The surface that this antibody Fv covers on the BON domain of DR_0888, an uncharacterized protein from Deinococcus radiodurans, is built largely from loops, with neighboring strands and helices at its sides. It is mostly polar, mixing asparagines, acidic residues and arginines with a few nonpolar side chains.

Target sequence: DTSRIAKAVLSAIRGNGELANNPIDVLQSGNSVILRGAVDSDHELRLAEQLARGVQGVSGVDISGLRVAQ

Starting Fv: VH: EVQLVQSGAEVKKPGASVKVSCKASGYTFTDHWIHWVRQAPGQGLEWIGGINPKSGRTVYRRKFQGRVTMTADTSTSTVYMELSSLRSEDTAVYYCARDLGRGRLDVWGQGTLVTVSS VL: DVQVTQSPSSLSASVGDRVTITCRSSQSPEYFLGDKFLSWYLHKPGKAPQLLIYEASNRESGVPDRFSGSGSGTDFTLTISSLQPEDFATYYCMQMLGKRPTFGQGTKVEIK

Computed backbone of the complex, before any changes:
């Protein structure tokens, strides 16, 4: 019942000082993850994706659920 | 002891600008975002914007976009908020607050009264 | 845009009363693995706001045990189990979306 890859991605995001305060959910779909929530810039969007892709076992990252808040 | 100490009260005319300072002590200044929140007479708390002192990145409430600028000076551990084109409805007490993350605003400055009157 | 609505807007209560204040958000502050980006603050005239509860239910250090927070989904509550004379104040909930706080409109608690 554990989403091991999703938990690892969430931990990477929560451990990053620029994203730790952002409300980002991580959902696992096979070996891919789906990110949903809000970031505060295009830089943060790319950073969330990069952190997720850097987690061992991640084969894909879907960022379509991330909104850049203005 | 963690403290945020703000500059003193200001009286301004409509159309002017005001710059309020918030000096941090007792912690590593660059580790935490600082938010600015105001309260106009008879009103609730209203968030204005926030700044990451490490990177200088800012996020502003849309209603203040274009009128507010926040900056940080790491050499003095001080954040500044400048609000331009002042109107009477900008009369408020302005607070800075440290965000420990996830909206845990644990330490607040003492407040700075800004009065805008003709 | 997140809308945060508190209920009631004001109330009068006696010392010793249990007081419950609710906070409803148009967008849940609850995230995967149960994190809740919702906090409660006390604000008295002439003083800075004071953090009481963070992450919906965690009491900040130094806050008396009579203050507690609870809730899930879009509905959250602050409870003062036995109101004290120093507790008259305006109470605010606040929700984070991204790095953007949204405060509720406030609940004024008056001591009879």
């Amino acid at each position: 019942d554990t989403s091991r890859i999703a938990k690892a991605v969430l931990s990477a995001i929560r451990g990053n000082g620029e994203l730790a305060n952002n409300p980002i959910d991580v959902l696992q779909s096979g070996n891919s993850v789906i990110l949903r929530g809000a970031v505060d810039s295009d830089h943060e969007l790319r950073l969330a994706e990069q952190l997720a892709r850097g987690v061992q076992g991640v084969s894909g990252v879907d960022i379509s659920g991330l909104r850049v808040a203005q | 002891e963690v403290q945020l100490v703000q500059s003193g009260a200001e009286v301004k005319k409509p159309g002017a600008s005001v710059k309020v300072s918030c000096k941090a002590s007792g912690y590593t200044f660059t580790d935490h975002w600082i938010h600015w929140v105001r309260q106009a007479p008879g009103q609730g708390l209203e968030w204005i914007g926030g700044i990451n002192p490490k990177s200088g990145r800012t996020v502003y409430r849309r209603k203040f976009q274009g009128r507010v600028t926040m900056t940080a000076d790491t050499s003095t551990s001080t954040v500044y908020m400048e609000l331009s084109s002042l109107r009477s409805e900008d009369t408020a007490v302005y607070y800075c607050a440290r965000d420990l993350g996830r909206g845990r605003l644990d330490v607040w400055g003492q407040g700075t009264l800004v009065t805008v009157s003709s | 845009d997140v809308q945060v609505t508190q209920s009631p807007s004001s109330l009068s209560a006696s010392v010793g009363d249990r007081v419950t204040i609710t906070c409803r958000s148009s967008q849940s502050p609850e995230y995967f693995l149960g994190d809740k980006f919702l906090s409660w603050y006390l604000h008295k005239p002439g003083k800075a706001p004071q953090l009481l509860i963070y992450e919906a239910s965690n009491r900040e250090s130094g806050v008396p045990d009579r203050f507690s927070g609870s809730g899930s989904g879009t509905d959250f509550t602050l409870t003062i189990s036995s109101l004290q004379p120093e507790d008259f104040a305006t109470y605010y909930c606040m929700q984070m979306l991204g790095k953007r706080p949204t405060f509720g409109q406030g609940t004024k608690v008056e001591i009879k």

Binder residues carry H: or L: for the heavy or light chain, and target residues have no prefix. Numbering is sequential along each chain. Each step mutates the parent, the best design so far. Every gain, loss or lack of change described here, like every structure, is a computational estimate rather than a measurement.

## Step 1: H:R57K and L:R100F

The pair H:R57K and L:R100F is neutral by the score. CDR-H2 keeps a positive charge, while CDR-L3 trades one for an aromatic ring. Neither the starting Fv nor this variant can be placed reliably on the target, so there are no trustworthy contacts to compare, and the starting Fv remains the parent.

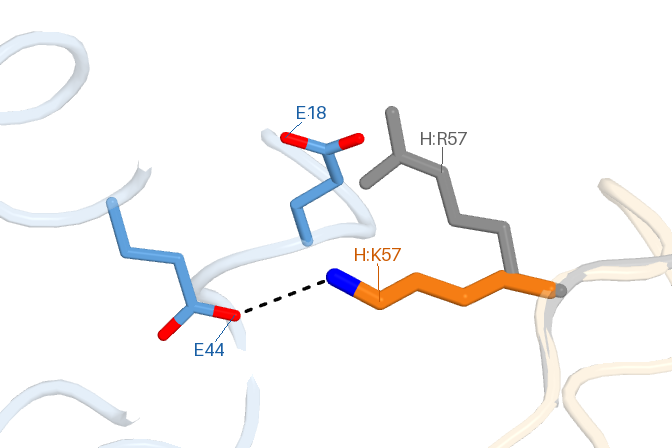
H:R57K near target Glu18 and Glu44, with the old binder overlaid on the new pose, the old side chain gray, the new one orange and target residues blue. Each close-up shows one of several predicted models, with close polar atoms joined by dashes; the text follows the consensus of the predictions, so the two can differ.

## Step 2: L:F32L and L:L33R

With L:F32L and L:L33R, the design scores as poorly as the parent. CDR-L1 loses a ring and gains a positive charge, but its position on the target stays uncertain. Neither mutation is kept.

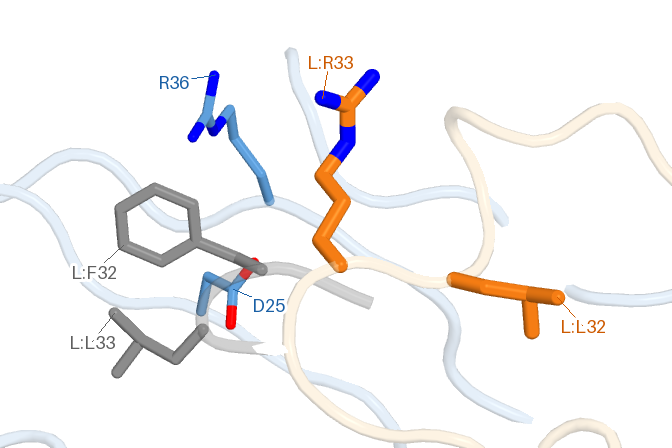
L:F32L and L:L33R near target Asp25 and Arg36, with the old binder overlaid on the new pose.

## Step 3: H:W33H and L:Y31D

The calculation is indifferent to H:W33H with L:Y31D. Large aromatics in CDR-H1 and CDR-L1 become smaller, more polar residues without yielding a dependable binding mode, and the parent stands.

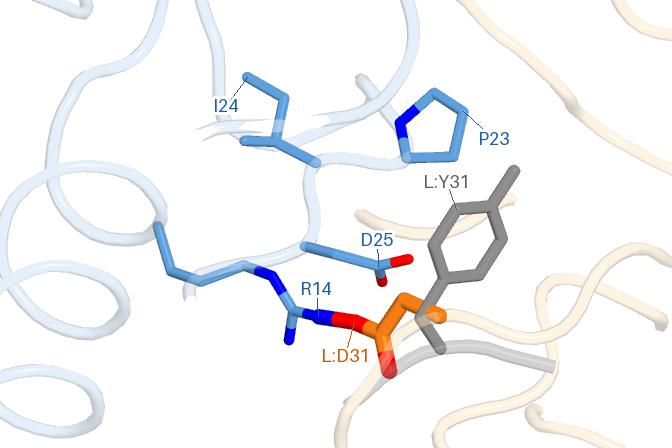
L:Y31D with target Arg14, Pro23, Ile24 and Asp25.

## Step 4: H:R102G and L:N58K

Combining H:R102G and L:N58K makes no difference by the score. Glycine allows CDR-H3 more flexibility and lysine adds charge to CDR-L2, yet the complex remains ill defined. Both are dropped.

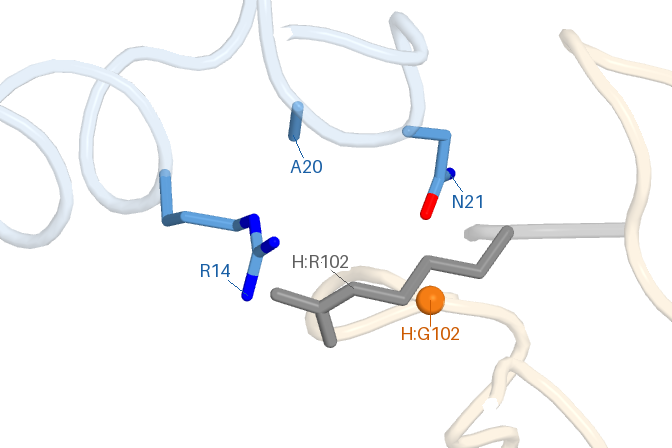
H:R102G with target Arg14, Ala20 and Asn21.

## Step 5: H:W33E and L:Y31L

H:W33E and L:Y31L together are neither favored nor disfavored. The aromatics from step 3 now become an acid and an aliphatic residue, again with no credible interface, so the parent is unchanged.

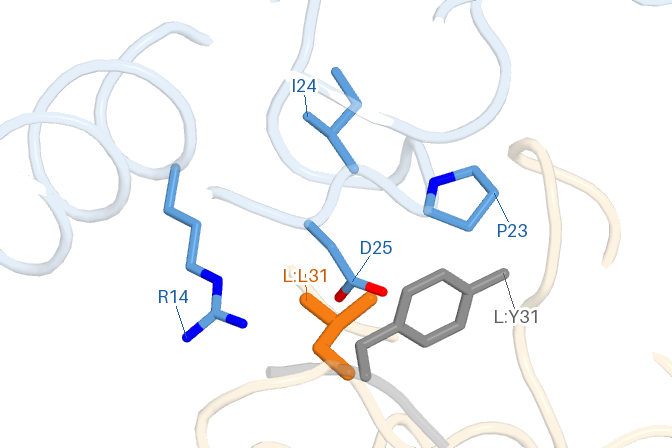
L:Y31L with target Arg14, Pro23, Ile24 and Asp25.

## Step 6: H:R57V and L:F37D

The variant carrying H:R57V and L:F37D ties with the parent and is set aside. Removing a base from CDR-H2 and adding an acid to CDR-L1 makes the binder more negative without settling its orientation.

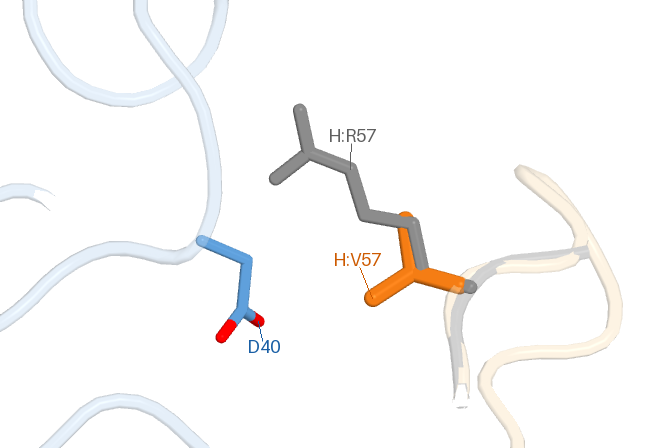
H:R57V near target Asp40, with the old binder overlaid on the new pose.

## Step 7: H:R57K and H:V59K

Pairing H:R57K with H:V59K is neutral in the calculation. Two lysines in CDR-H2 could in principle attract target acids, but no reliable pairing emerges, and neither is retained.

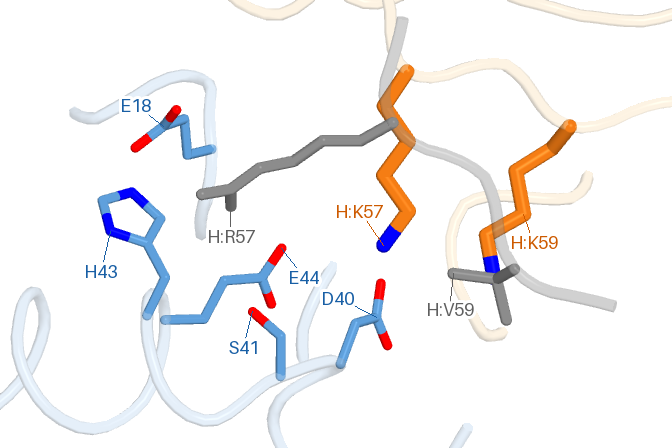
H:R57K and H:V59K with target Glu18, Asp40, Ser41, His43 and Glu44.

## Step 8: H:R57H and L:G98V

H:R57H plus L:G98V is level with the parent by the score. Histidine is shorter than arginine and mostly uncharged, while valine restricts the CDR-L3 backbone. The placement is still doubtful, and the parent stays.

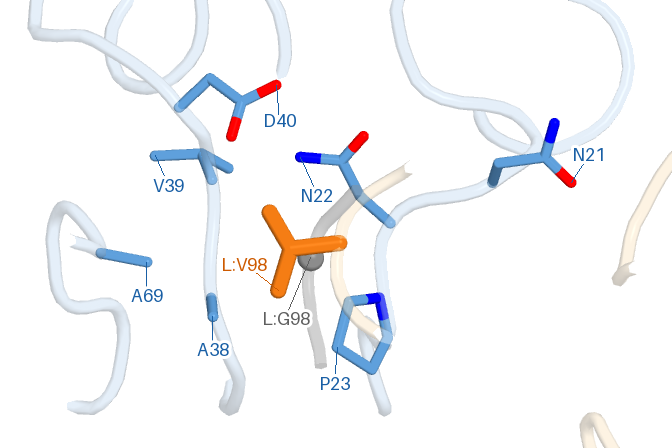
L:G98V with target residues including Asn21, Asn22, Pro23 and Asp40.

## Step 9: L:D35F and L:F37Y

Introducing L:D35F and L:F37Y leaves the score just as poor. CDR-L1 gives up an acid and gains a ring and a hydroxyl, with no contacts firm enough to interpret. The pair is discarded.

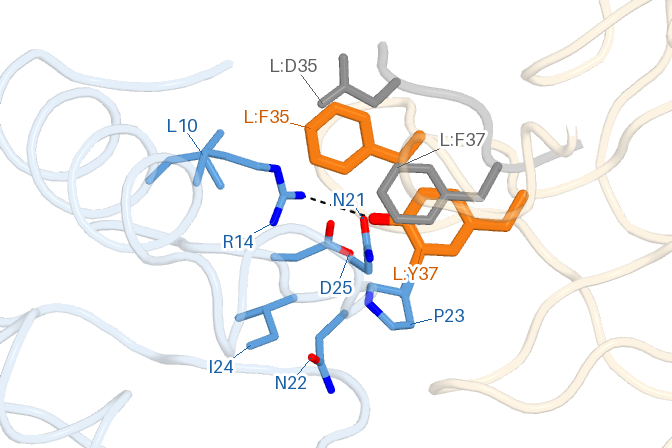
L:D35F and L:F37Y with target residues including Leu10, Arg14, Asn21 and Pro23.

## Step 10: H:R102D and L:G98L

For H:R102D with L:G98L, the calculation shows no preference over the parent. A charge reversal in CDR-H3 and nonpolar bulk in CDR-L3 fail to anchor the modelled Fv, so neither goes forward.

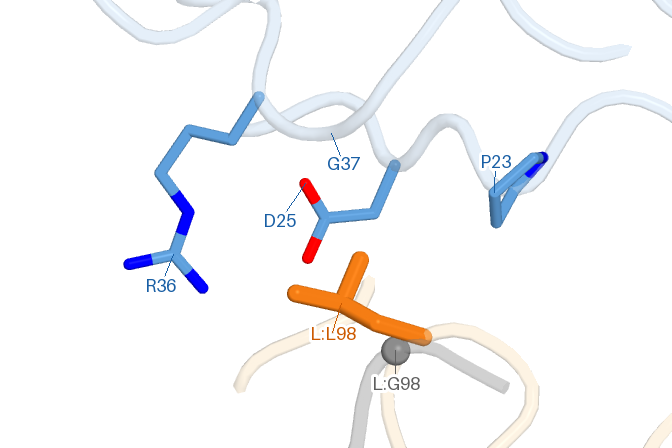
L:G98L near target Pro23, Asp25, Arg36 and Gly37, with the old binder overlaid on the new pose.

## Step 11: H:V59G and L:M96I

H:V59G and L:M96I give a design neither superior nor inferior by the score. CDR-H2 loses a side chain, and a flexible one in CDR-L3 becomes branched. The pose is unresolved, and the parent is retained.

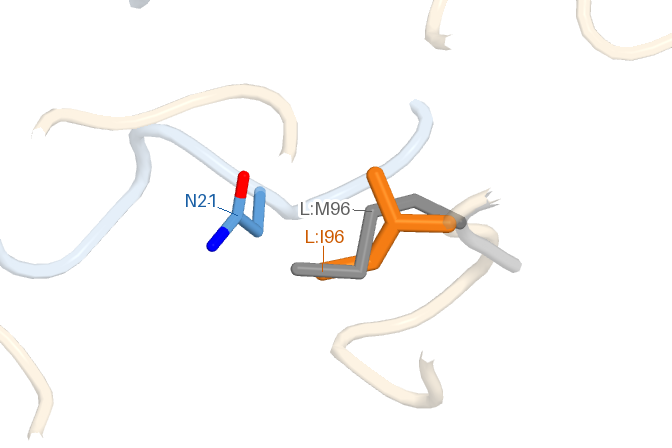
L:M96I near target Asn21, with the old binder overlaid on the new pose.

## Step 12: L:M96L and L:P101V

The combination of L:M96L and L:P101V comes out even with the parent. Both CDR-L3 positions stay nonpolar, and lifting proline's backbone constraint brings no clear docking arrangement. The starting Fv is still the parent.

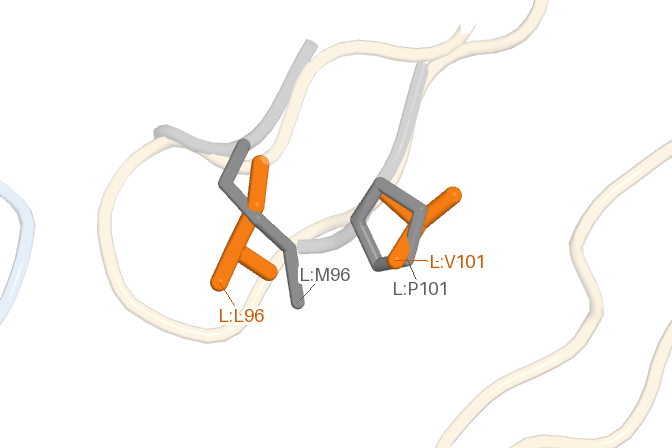
L:M96L and L:P101V, with the old binder overlaid on the new pose and no target residue near enough to draw.

## Step 13: H:N52Y and H:D106A

H:N52Y with H:D106A is favored by the calculation, and this design becomes the parent. Where the old H:Asn52 had no dependable partners, H:Tyr52 in CDR-H2 lies against target Gly17 and Glu18. A flat ring plausibly suits this spot, because glycine leaves the loop backbone accessible and glutamate offers a nonpolar stem.

H:Ala106 in CDR-H3 makes no persistent contact with the target, although losing the aspartate could alter the loop's shape or electrostatics. The tyrosine supplies the visible contact, but the mutations arrive together and neither can take sole credit.

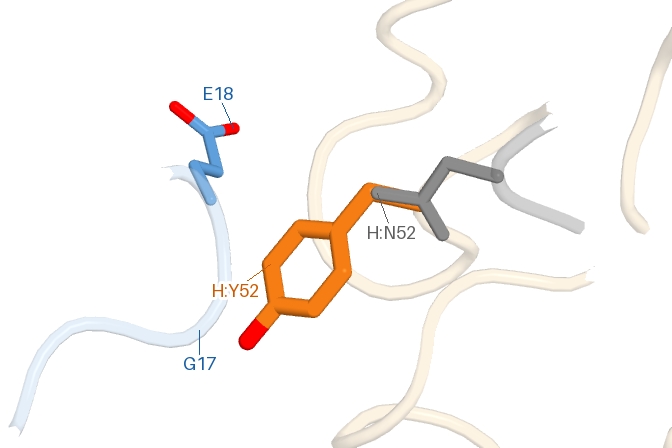
H:N52Y with target Gly17 and Glu18.

## Step 14: L:L33R and L:G34R

Adding L:L33R and L:G34R gives a design far superior by the score, and both are carried forward. In CDR-L1, L:Leu33 only grazes target Leu10 and Asp25, and its replacement L:Arg33 holds no lasting contact. L:Gly34 has no stable partner, whereas L:Arg34 forms a salt bridge with target Asp25. It also comes near target Arg14, a potentially repulsive pairing.

The Fv shifts on the target as well. H:Arg57 exchanges a hydrogen bond to His43 for a salt bridge with Glu44, H:Arg102 gains a backbone-to-backbone hydrogen bond with Ala20, and L:Phe32 settles against Pro23. Target Glu18 loses its packing with H:Trp33 and its hydrogen bond from H:Ser55.

The new salt bridges and the repositioning probably outweigh these losses. L:Arg34 is the more obvious contributor, but it is not tested alone. The neutral result involving L:L33R in step 2 comes from a different parent and partner mutation, so it cannot separate the two.

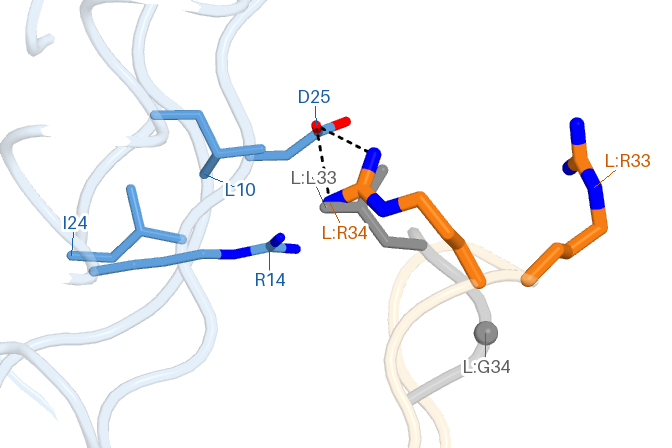
L:L33R and L:G34R with target Leu10, Arg14, Ile24 and Asp25.

## Step 15: H:H32D and H:G103S

H:H32D and H:G103S are slightly favored by the calculation, and both are kept. In CDR-H1, H:His32 has no consistent contact, and H:Asp32 just brushes target Gly17. In CDR-H3, the marginal contact of H:Gly103 with target Asn21 becomes a backbone hydrogen bond from H:Ser103. Serine is less flexible than glycine and may hold the backbone in a suitable shape.

Elsewhere, H:Trp33 gains a hydrogen bond to the backbone of Glu18, while H:Tyr52 stops resting on Gly17. H:Arg102 no longer lies against target Arg14, losing both packing and a close approach of like charges. This mix of gains and losses may explain the small effect, which cannot be assigned to either mutation alone.

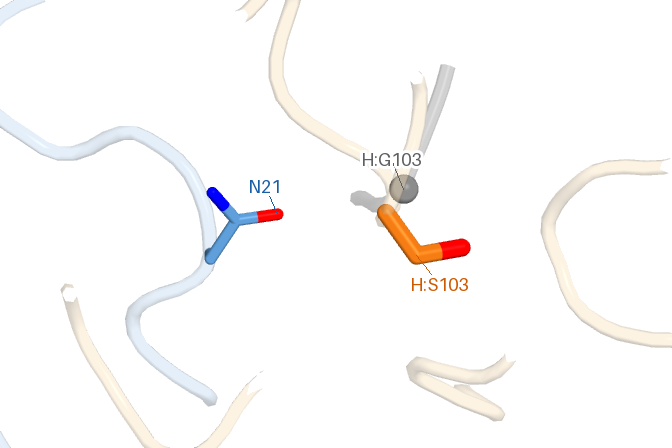
H:G103S with target Asn21.

## The resulting design

The best design overall comes from step 15 and carries H:H32D, H:N52Y, H:G103S, H:D106A, L:L33R and L:G34R. It is far superior to the starting Fv by the score, and its interface is predicted with confidence.

Final Fv: VH: EVQLVQSGAEVKKPGASVKVSCKASGYTFTDDWIHWVRQAPGQGLEWIGGIYPKSGRTVYRRKFQGRVTMTADTSTSTVYMELSSLRSEDTAVYYCARDLGRSRLAVWGQGTLVTVSS VL: DVQVTQSPSSLSASVGDRVTITCRSSQSPEYFRRDKFLSWYLHKPGKAPQLLIYEASNRESGVPDRFSGSGSGTDFTLTISSLQPEDFATYYCMQMLGKRPTFGQGTKVEIK

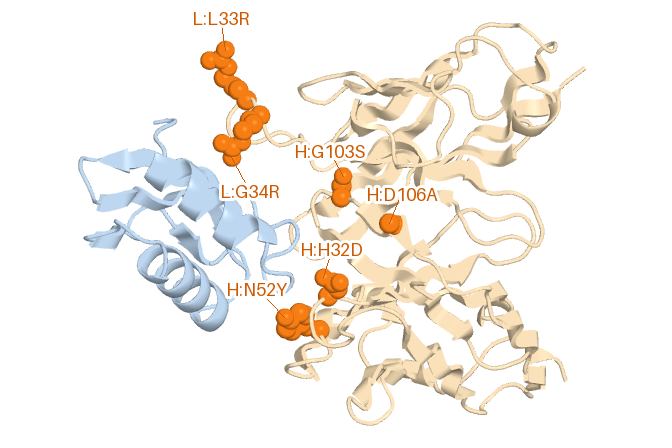
The whole final complex, with the target pale blue, the binder pale orange and side chains that differ from the start as orange spheres.

The predictions favor a binder that surrounds the target loop from Glu18 to Pro23 with hydrogen bonds and aromatic rings. Target Asn21 is central, bonding with H:Asp99 and the backbone at H:Arg102 and H:Ser103, while L:Phe37 and L:Met96 press against it. L:Tyr31, L:Phe32 and L:Phe37 cover Pro23, and L:Phe32 extends to Ile24, Asp25 and Arg36. At Glu18, H:Tyr52 provides a ring for packing and H:Trp33 a hydrogen bond donor.

Around this center, the models favor complementary charges. Long basic side chains meet the target's acids: L:Arg34 pairs with Asp25, H:Arg57 with Glu44, and L:Lys99 with Asp40 and Glu44, besides hydrogen bonding to Asn22 and the Glu18 backbone. Target Arg14 takes an acid, L:Asp35, and further positive charge near it deserves caution, although L:Arg34 is tolerated.

The modelled contacts argue against stripping away these rings or reversing these paired charges. Several of those positions appear neutral when mutated in the early steps, but a tie with a parent that has no reliable pose does not show that a residue is dispensable.